# Nanobody edits against a Vibrionaceae C-type lysozyme inhibitor domain protein

Target sequence: MKRLLGVTMSASLLAACASPLPHQYACEDGQVFGAMVMSDYALIHVNDAEYELPRIRSASGAQYELEDGSVGLYTKGDDAMLVVGDLSFRECTLSR

Starting nanobody (VHH) sequence: ELQLVESGGGLVQAGGSLTVSCAASGFTFSSRSTGWSRQAPGKERELVAGISISGSTRYADTVKGRFTISRDNAKNTLYLQMNSLKPEDTAMYYCARGLGQYLRIATVDYWGQGTQVTVSG

Structure prediction before any mutation:
């Protein structure tokens, strides 16, 4: 992520906490993560970590996982769940 | 309606065998990672055996060589054959369905009600 600092007569705008990815999910307990969800893979930005998750076969919704299953994004419509190792991001909804 | 119904639990002597079953409705087992977990009194729930989406099986180290998971797609039923049972196998056994390729506690999206297995001796 590039950080741009403008030093002018006016205040600089910083995107300090914004995800670099186009979509944001808001989850229970105030948790958030960024995503770009494509037909054959998804990009995830969460807690300063980034993941590229291949699409896997699923009966409903779209699901994306690392090959070893350690990180996964599970979507249905605007709803999602993200699991990163032992961390769970539940009841997530796409922010508009 | 989505349901998972376990059956076949009971009291068995150490060294004995028992098969537990899980009948599913509302989805097909072959479309999901599925499997069995157990919870003994005072312990956390642990995965025992799973079948991945691709059909591969995984077992907890404590049951390898003694337990066999299988699936009957025509009956939409999951089985756990338990051989050489030990008192330490005493637990409530839960059928589970998960998201993703492999069954994991964190990604289980539906649990059965459980069936009690008690191993005496």
């Amino acid at each position: 992520m590039k950080r741009l600092l403008g030093v002018t007569m006016s205040a600089s705008l910083l995107a300090a906490c914004a995800s670099p990815l186009p979509h944001q999910y808001a989850c229970e307990d105030g948790q958030v993560f960024g995503a770009m969800v494509m037909s054959d893979y998804a990009l995830i930005h969460v807690n300063d970590a980034e993941y590229e998750l291949p699409r896997i076969r699923s009966a409903s919704g779209a699901q994306y996982e690392l090959e070893d299953g350690s990180v996964g994004l599970y979507t249905k419509g605007d709803d999602a769940m993200l699991v990163v190792g032992d961390l769970s991001f539940r009841e997530c909804t796409l922010s508009r | 309606e989505l349901q998972l119904v376990e059956s076949g639990g009971g009291l068995v002597q150490a060294g004995g065998s028992l098969t537990v079953s899980c009948a599913a409705s509302g989805f097909t087992f072959s479309s999901r990672s599925t499997g069995w977990s157990r919870q003994a009194p005072g312990k956390e729930r642990e995965l025992v055996a799973g079948i991945s989406i691709s059909g591969s099986t995984r077992y907890a180290d404590t049951v390898k060589g003694r337990f066999t998971i299988s699936r009957d797609n025509a009956k939409n039923t999951l089985y756990l054959q338990m051989n050489s049972l030990k008192p330490e196998d005493t637990a409530m056994y839960y059928c589970a369905r998960g998201l993703g390729q492999y069954l994991r506690i964190a990604t289980v999206d539906y649990w059965g009600q459980g069936t009690q297995v008690t191993v005496s001796g």

The site on the target, a C-type lysozyme inhibitor domain-containing protein, comprised strand residues, including Gln63, Glu65, Tyr74 and Val83, and loop residues, including Ile56 to Ala59, Leu66 to Ser70, and Arg90. Numbering is sequential along each chain and follows no antibody scheme. All structures and binding effects came from computation, not measurement.

The starting binder engaged mainly through CDR3. Its Leu99 and Thr107 lay against target Tyr74, and its Tyr102 against target Asp68 and Gly69. Hydrogen bonds ran from binder Gly100 to target Gln63, Gln101 to Glu65 and Leu66, Arg104 to Gly69 and Gly85, and Ala106 to Arg90. Each candidate was made from, and compared with, the best design so far, termed the reference.

## S31D

Adding S31D to the binder was predicted to make binding tighter. In CDR1, Ser31 had only grazed target Ala59, whereas Asp31 packed against it. The longer side chain probably closed a gap beside this loop, and its negative charge may have suited nearby target Arg57. The edit was carried forward.

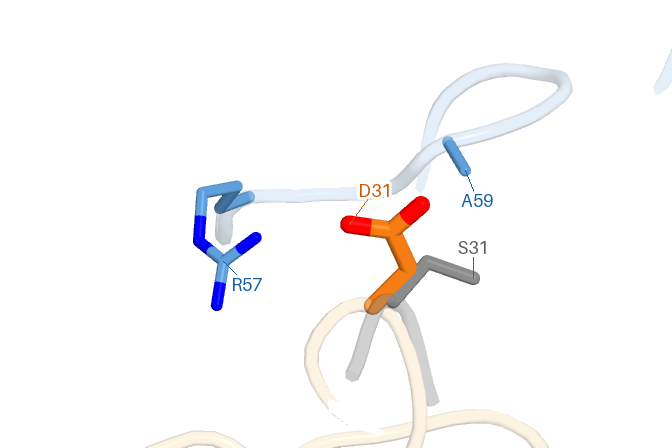
S31D beside target Arg57 and Ala59, with the old side chain in gray, the new in orange and target residues in blue. Dashes in these pictures mark polar contacts in a single prediction; the text follows the consensus of the predictions, so the two can differ.

## D31Y+L99H

The predicted effect of D31Y+L99H was much weaker binding. Binder Tyr31 still met target Ala59. In CDR3, Leu99 had rested against target Gln63 and Tyr74; His99 hydrogen-bonded to Gln63 and contacted Tyr74 and Met81. Binder Ala106 and Val108 gained backbone hydrogen bonds, but Tyr102 left target Asp68 and Gly69. The lost charge or a rearranged CDR3 could have been responsible, and neither edit was kept.

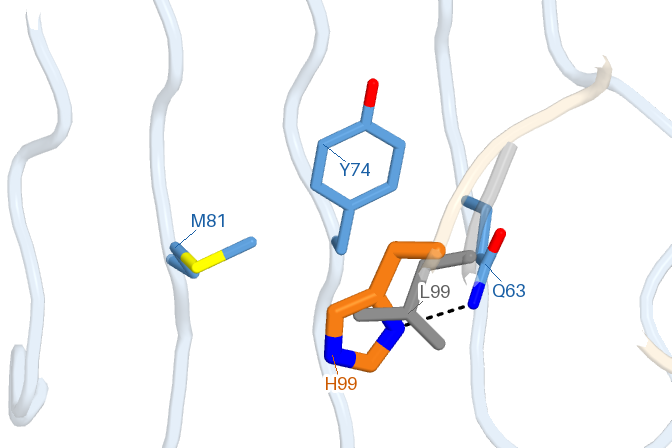
L99H with target Gln63, Tyr74 and Met81.

## Y102M+R104P

In the Y102M+R104P candidate, the modelled association with the target was far weaker than in the reference. Met102 only brushed target Glu65, Asp68 and Gly69, the last two of which the tyrosine had covered. Pro104, which cannot donate hydrogen bonds, lost those to target Gly69 and Gly85 and skimmed Tyr74 and Val83. Binder Gln101 also released target Leu66. New packing by binder Ile53 on target Arg57 and Ser58 apparently could not offset this looser CDR3, and the pair was discarded.

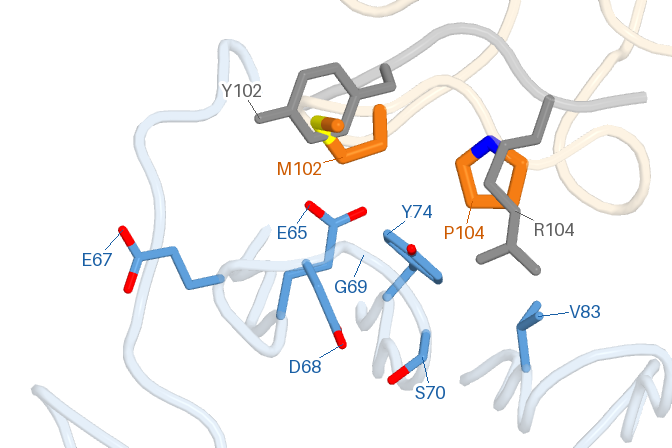
Y102M+R104P with target residues including Asp68, Gly69, Tyr74 and Val83.

## R104H

With R104H present, the binder's hold was expected to loosen sharply. His104 settled against target Val83, which binder Thr107 no longer contacted, and the hydrogen bonds to the target backbone at Gly69 and Gly85 disappeared. Histidine was probably too short to reach the carbonyls available to arginine. Arg104 was retained.

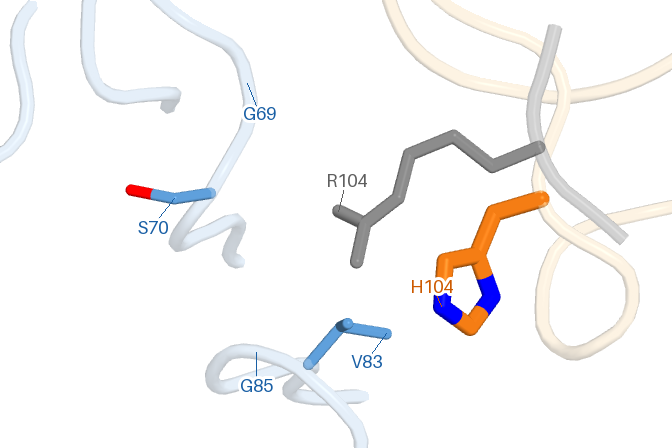
R104H with target Gly69, Ser70, Val83 and Gly85.

## G100S

The G100S candidate's predicted engagement with the target faded markedly. The backbone of Gly100, in CDR3, had hydrogen-bonded to target Gln63. The candidate could not be placed reliably, so no new contacts could explain the result. This position may need glycine's small size or backbone freedom, and the reference stood.

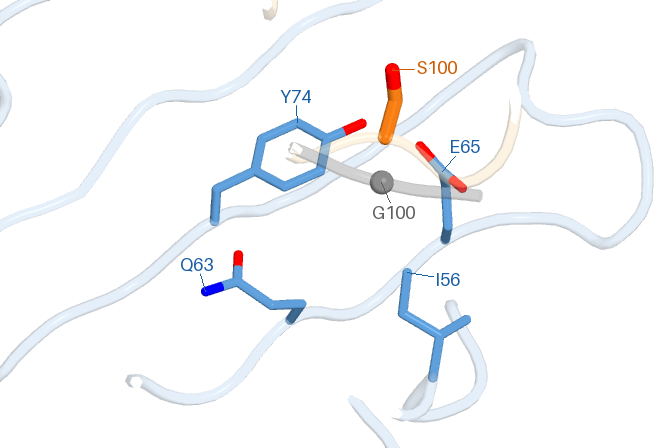
G100S with target Ile56, Gln63, Glu65 and Tyr74.

## D31N

Taken alone, D31N was predicted to leave the binder less tightly bound than the reference. Packing against target Ala59 dwindled to a marginal touch. Because asparagine is close to aspartate in size but neutral, the result suggested that charge mattered as well as reach. Asp31 stayed.

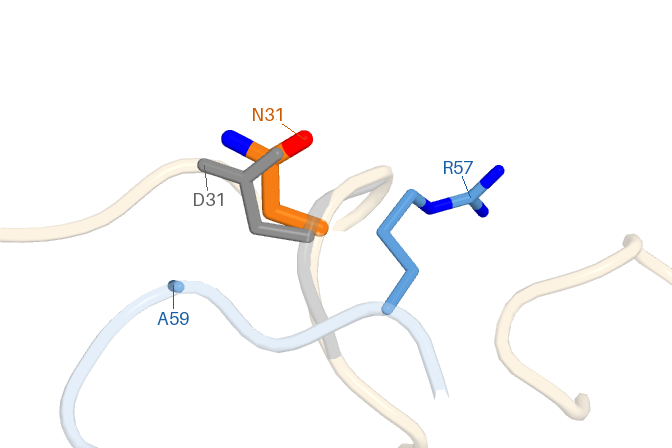
D31N with target Arg57 and Ala59.

## S30Y+R32Y

Adding S30Y+R32Y was expected to tighten binding. In CDR1, Ser30 had scarcely reached target Arg57, whereas Tyr30 lay against it and hydrogen-bonded to it through its own backbone. Tyr32 met target Ala59, where Arg32 had lacked a stable partner. Binder Ile53 gained a backbone hydrogen bond to Arg57, although Thr107 left target Val83.

Aromatic rings pack well against arginine, and removing a positive charge near Arg57 may also have helped. The individual contributions were not separated here, and both edits entered the reference.

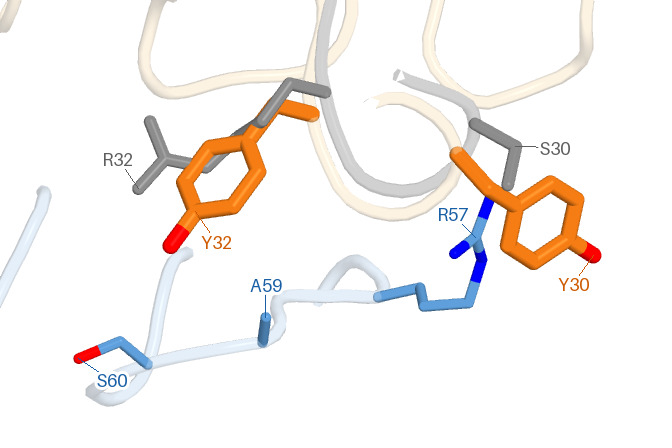
S30Y+R32Y with target Arg57, Ala59 and Ser60.

## I53Q

The expected effect of I53Q was stronger binding. In CDR2, Ile53 had contacted target Ile56 and Arg57. Gln53 gave up Ile56 but kept the packing and backbone hydrogen bond with Arg57, and its side chain bonded to that residue's backbone. An amide seemed to suit this exposed main chain better than a hydrocarbon did. The edit was carried forward.

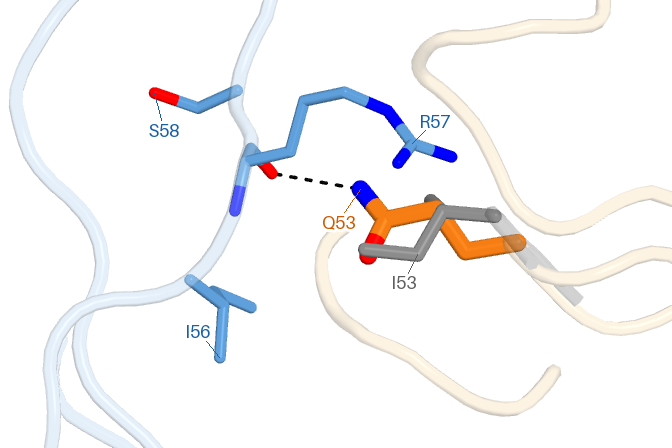
I53Q with target Ile56, Arg57 and Ser58.

## A106P

In the A106P candidate, computed binding was about as strong as in the reference. Like alanine, proline at this CDR3 position rested on target Val83 and made a backbone hydrogen bond to target Arg90, so its ring appeared to fit the existing loop shape. Binder Thr107 regained contact with Val83 without evident benefit. The edit was not adopted.

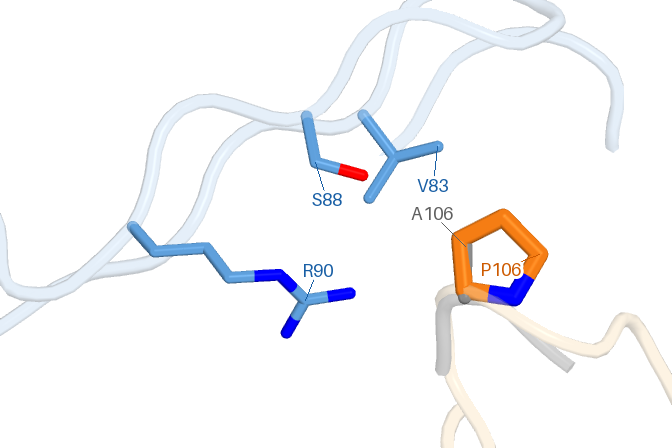
A106P with target Val83, Ser88 and Arg90.

## Y30S+Q53S

With Y30S+Q53S present, the binder's hold was predicted to loosen greatly. Tyr30 and Gln53 had both packed against and hydrogen-bonded to target Arg57, whereas neither serine kept a lasting contact with the target. The backbone bonds vanished too, suggesting that the larger side chains had helped position these loops. The reference was unchanged.

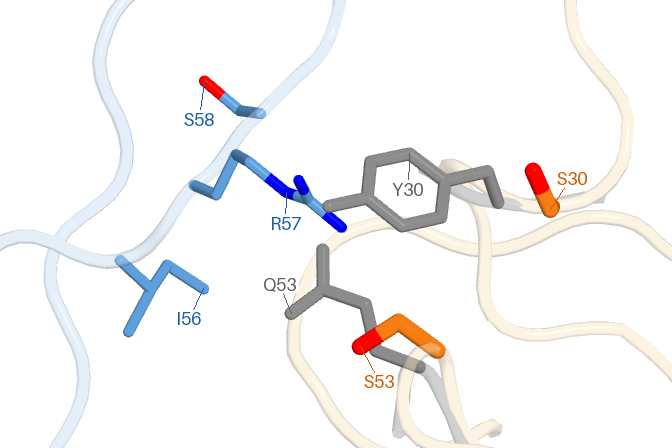
Y30S+Q53S with target Ile56, Arg57 and Ser58.

## G100W+R104Y

The G100W+R104Y candidate's modelled engagement fell steeply. In the reference, binder Gly100 bonded to target Gln63, and Arg104 to the backbone of target Gly69. No dependable bound arrangement emerged for the candidate. Crowding by tryptophan and loss of arginine's hydrogen bonding were both plausible causes, but neither was established, and both edits were dropped.

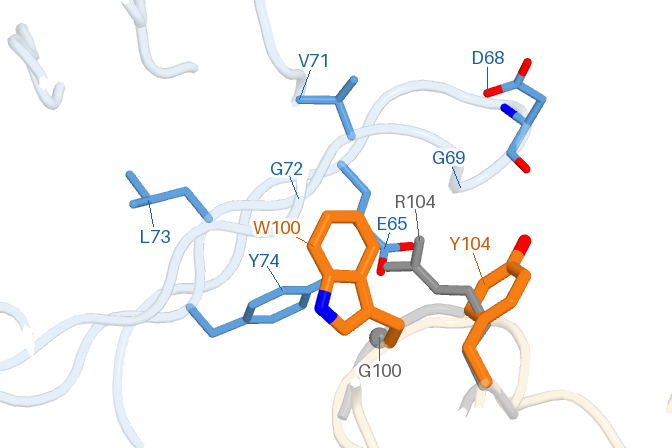
G100W+R104Y laid onto the reference pose, with target residues including Glu65, Asp68, Gly69 and Tyr74.

## Y30S

Taken alone, Y30S was predicted to give far weaker binding than the reference. Ser30 lost hold of target Arg57, and the salt bridge from binder Asp31 and the hydrogen bonds from binder Gln53 to that residue also broke. Binder Arg58 and Arg104 gained bonds to the target backbone at Asp68 and Ser70, respectively, without making up the loss. Tyr30 thus appeared to organize its neighbours around Arg57, and it was retained.

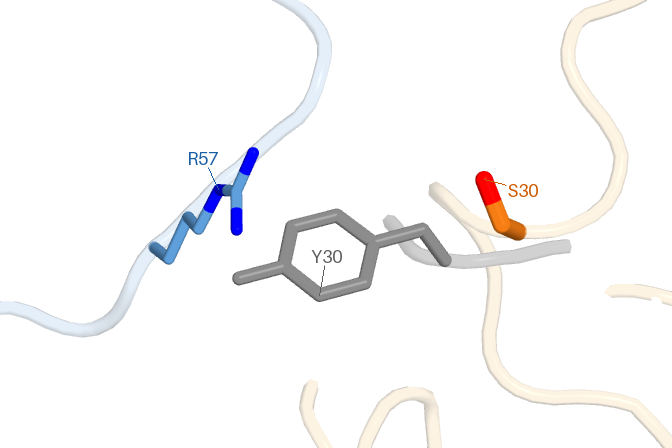
Y30S with target Arg57.

## Y30Q

Introducing Y30Q was expected to weaken binding. Gln30 preserved the backbone hydrogen bond to target Arg57 but lacked the packing supplied by the ring. The penalty was smaller than with serine, perhaps because the surrounding bonds survived. The edit was not kept.

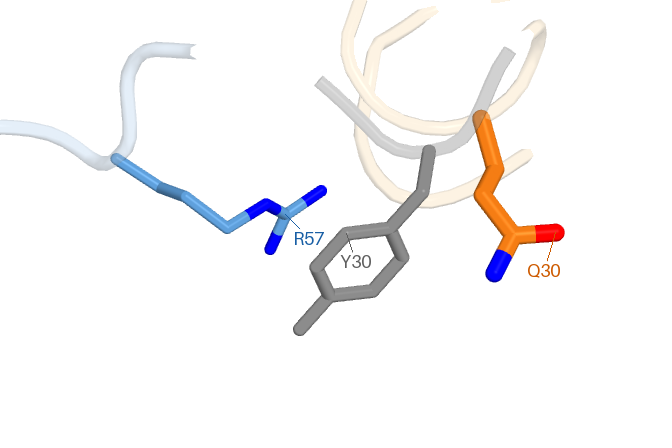
Y30Q with target Arg57.

## I105L+A106P

The computed effect of I105L+A106P was neither stronger nor weaker binding. Position 105 in CDR3 had no consistent target contact with either side chain. Pro106 reproduced alanine's contacts with target Val83 and Arg90, and binder Thr107 again reached Val83. The interface was largely preserved, and the reference stood.

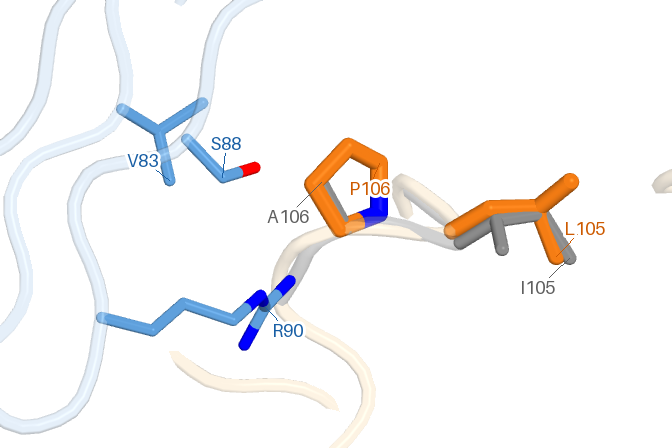
I105L+A106P with target Val83, Ser88 and Arg90.

## I105L

On its own, I105L was predicted to leave binding about as tight as in the reference. Neither isoleucine nor leucine steadily engaged the target, which probably explained why exchanging these similar hydrophobic residues mattered little. Ile105 stayed.

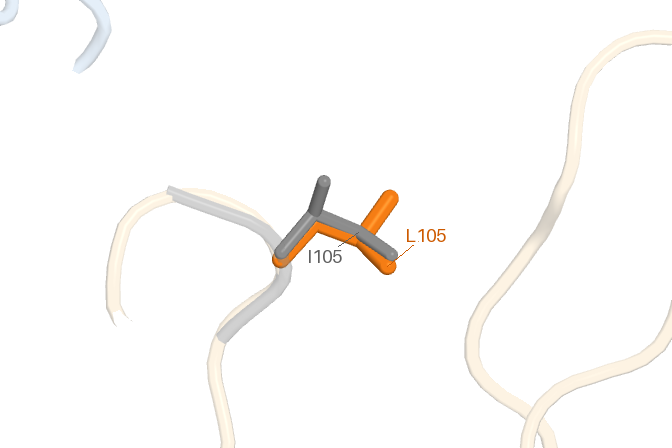
I105L, with no target residue close enough to be drawn.

## Y30S+D31E

With Y30S+D31E present, the binder's hold was expected to loosen severely. Ser30 only grazed target Arg57, and Glu31 kept contact with target Ala59 but lacked aspartate's salt bridge to Arg57. Binder Gln53 lost its hydrogen bonds to Arg57, while binder Arg58 gained one to target Asp68. The pattern resembled Y30S alone, so the longer acid evidently offered no rescue, although its own effect was not isolated. Neither edit was adopted.

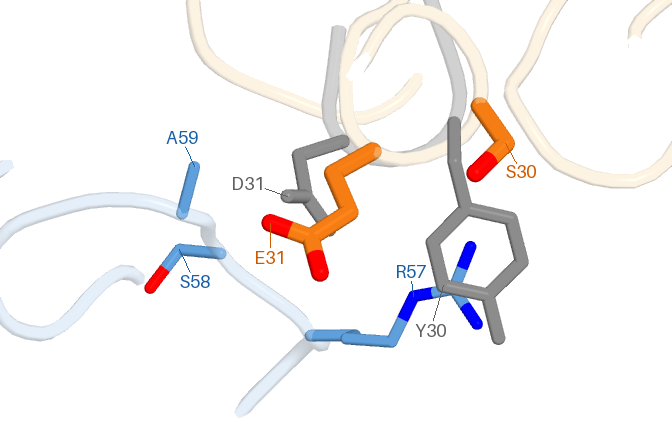
Y30S+D31E with target Arg57, Ser58 and Ala59.

## S30Y+S31D+R32Y+I53Q

The best design overall carried S30Y+S31D+R32Y+I53Q. It was predicted to bind far better than the starting nanobody, with a confidently modelled interface.

Final sequence: ELQLVESGGGLVQAGGSLTVSCAASGFTFYDYSTGWSRQAPGKERELVAGISQSGSTRYADTVKGRFTISRDNAKNTLYLQMNSLKPEDTAMYYCARGLGQYLRIATVDYWGQGTQVTVSG

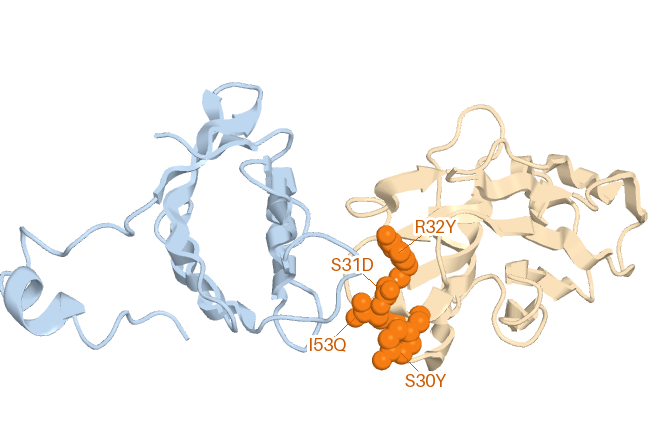
The final complex, with the target in pale blue, the binder in pale orange and side chains that differ from the start as orange spheres.

The predictions favored a binder that surrounded target Arg57 and Ala59 with CDR1 and CDR2. This meant an aromatic ring at binder position 30 to lie against Arg57, an aspartate at 31 to pair with its charge, and a long amide at 53 to bond to its backbone. Tyrosine at 32 added packing on Ala59, although it was never tested alone.

In CDR3, the predictions favored keeping glycine at 100 beside target Gln63 and arginine at 104 as a long hydrogen-bond donor to the backbone of target Gly69. Hydrophobic Leu99 against target Tyr74 and aromatic Tyr102 against target Asp68 and Gly69 also carried the interface, but were changed only in pairs; polar Gln101, bonded to target Glu65 and Leu66, was never varied. Leucine at 105 and proline at 106 were tolerated without gain. The changes to avoid, on these predictions, were removing the ring at 30, neutralizing 31, adding a side chain at 100 and replacing the arginine at 104 with a shorter residue.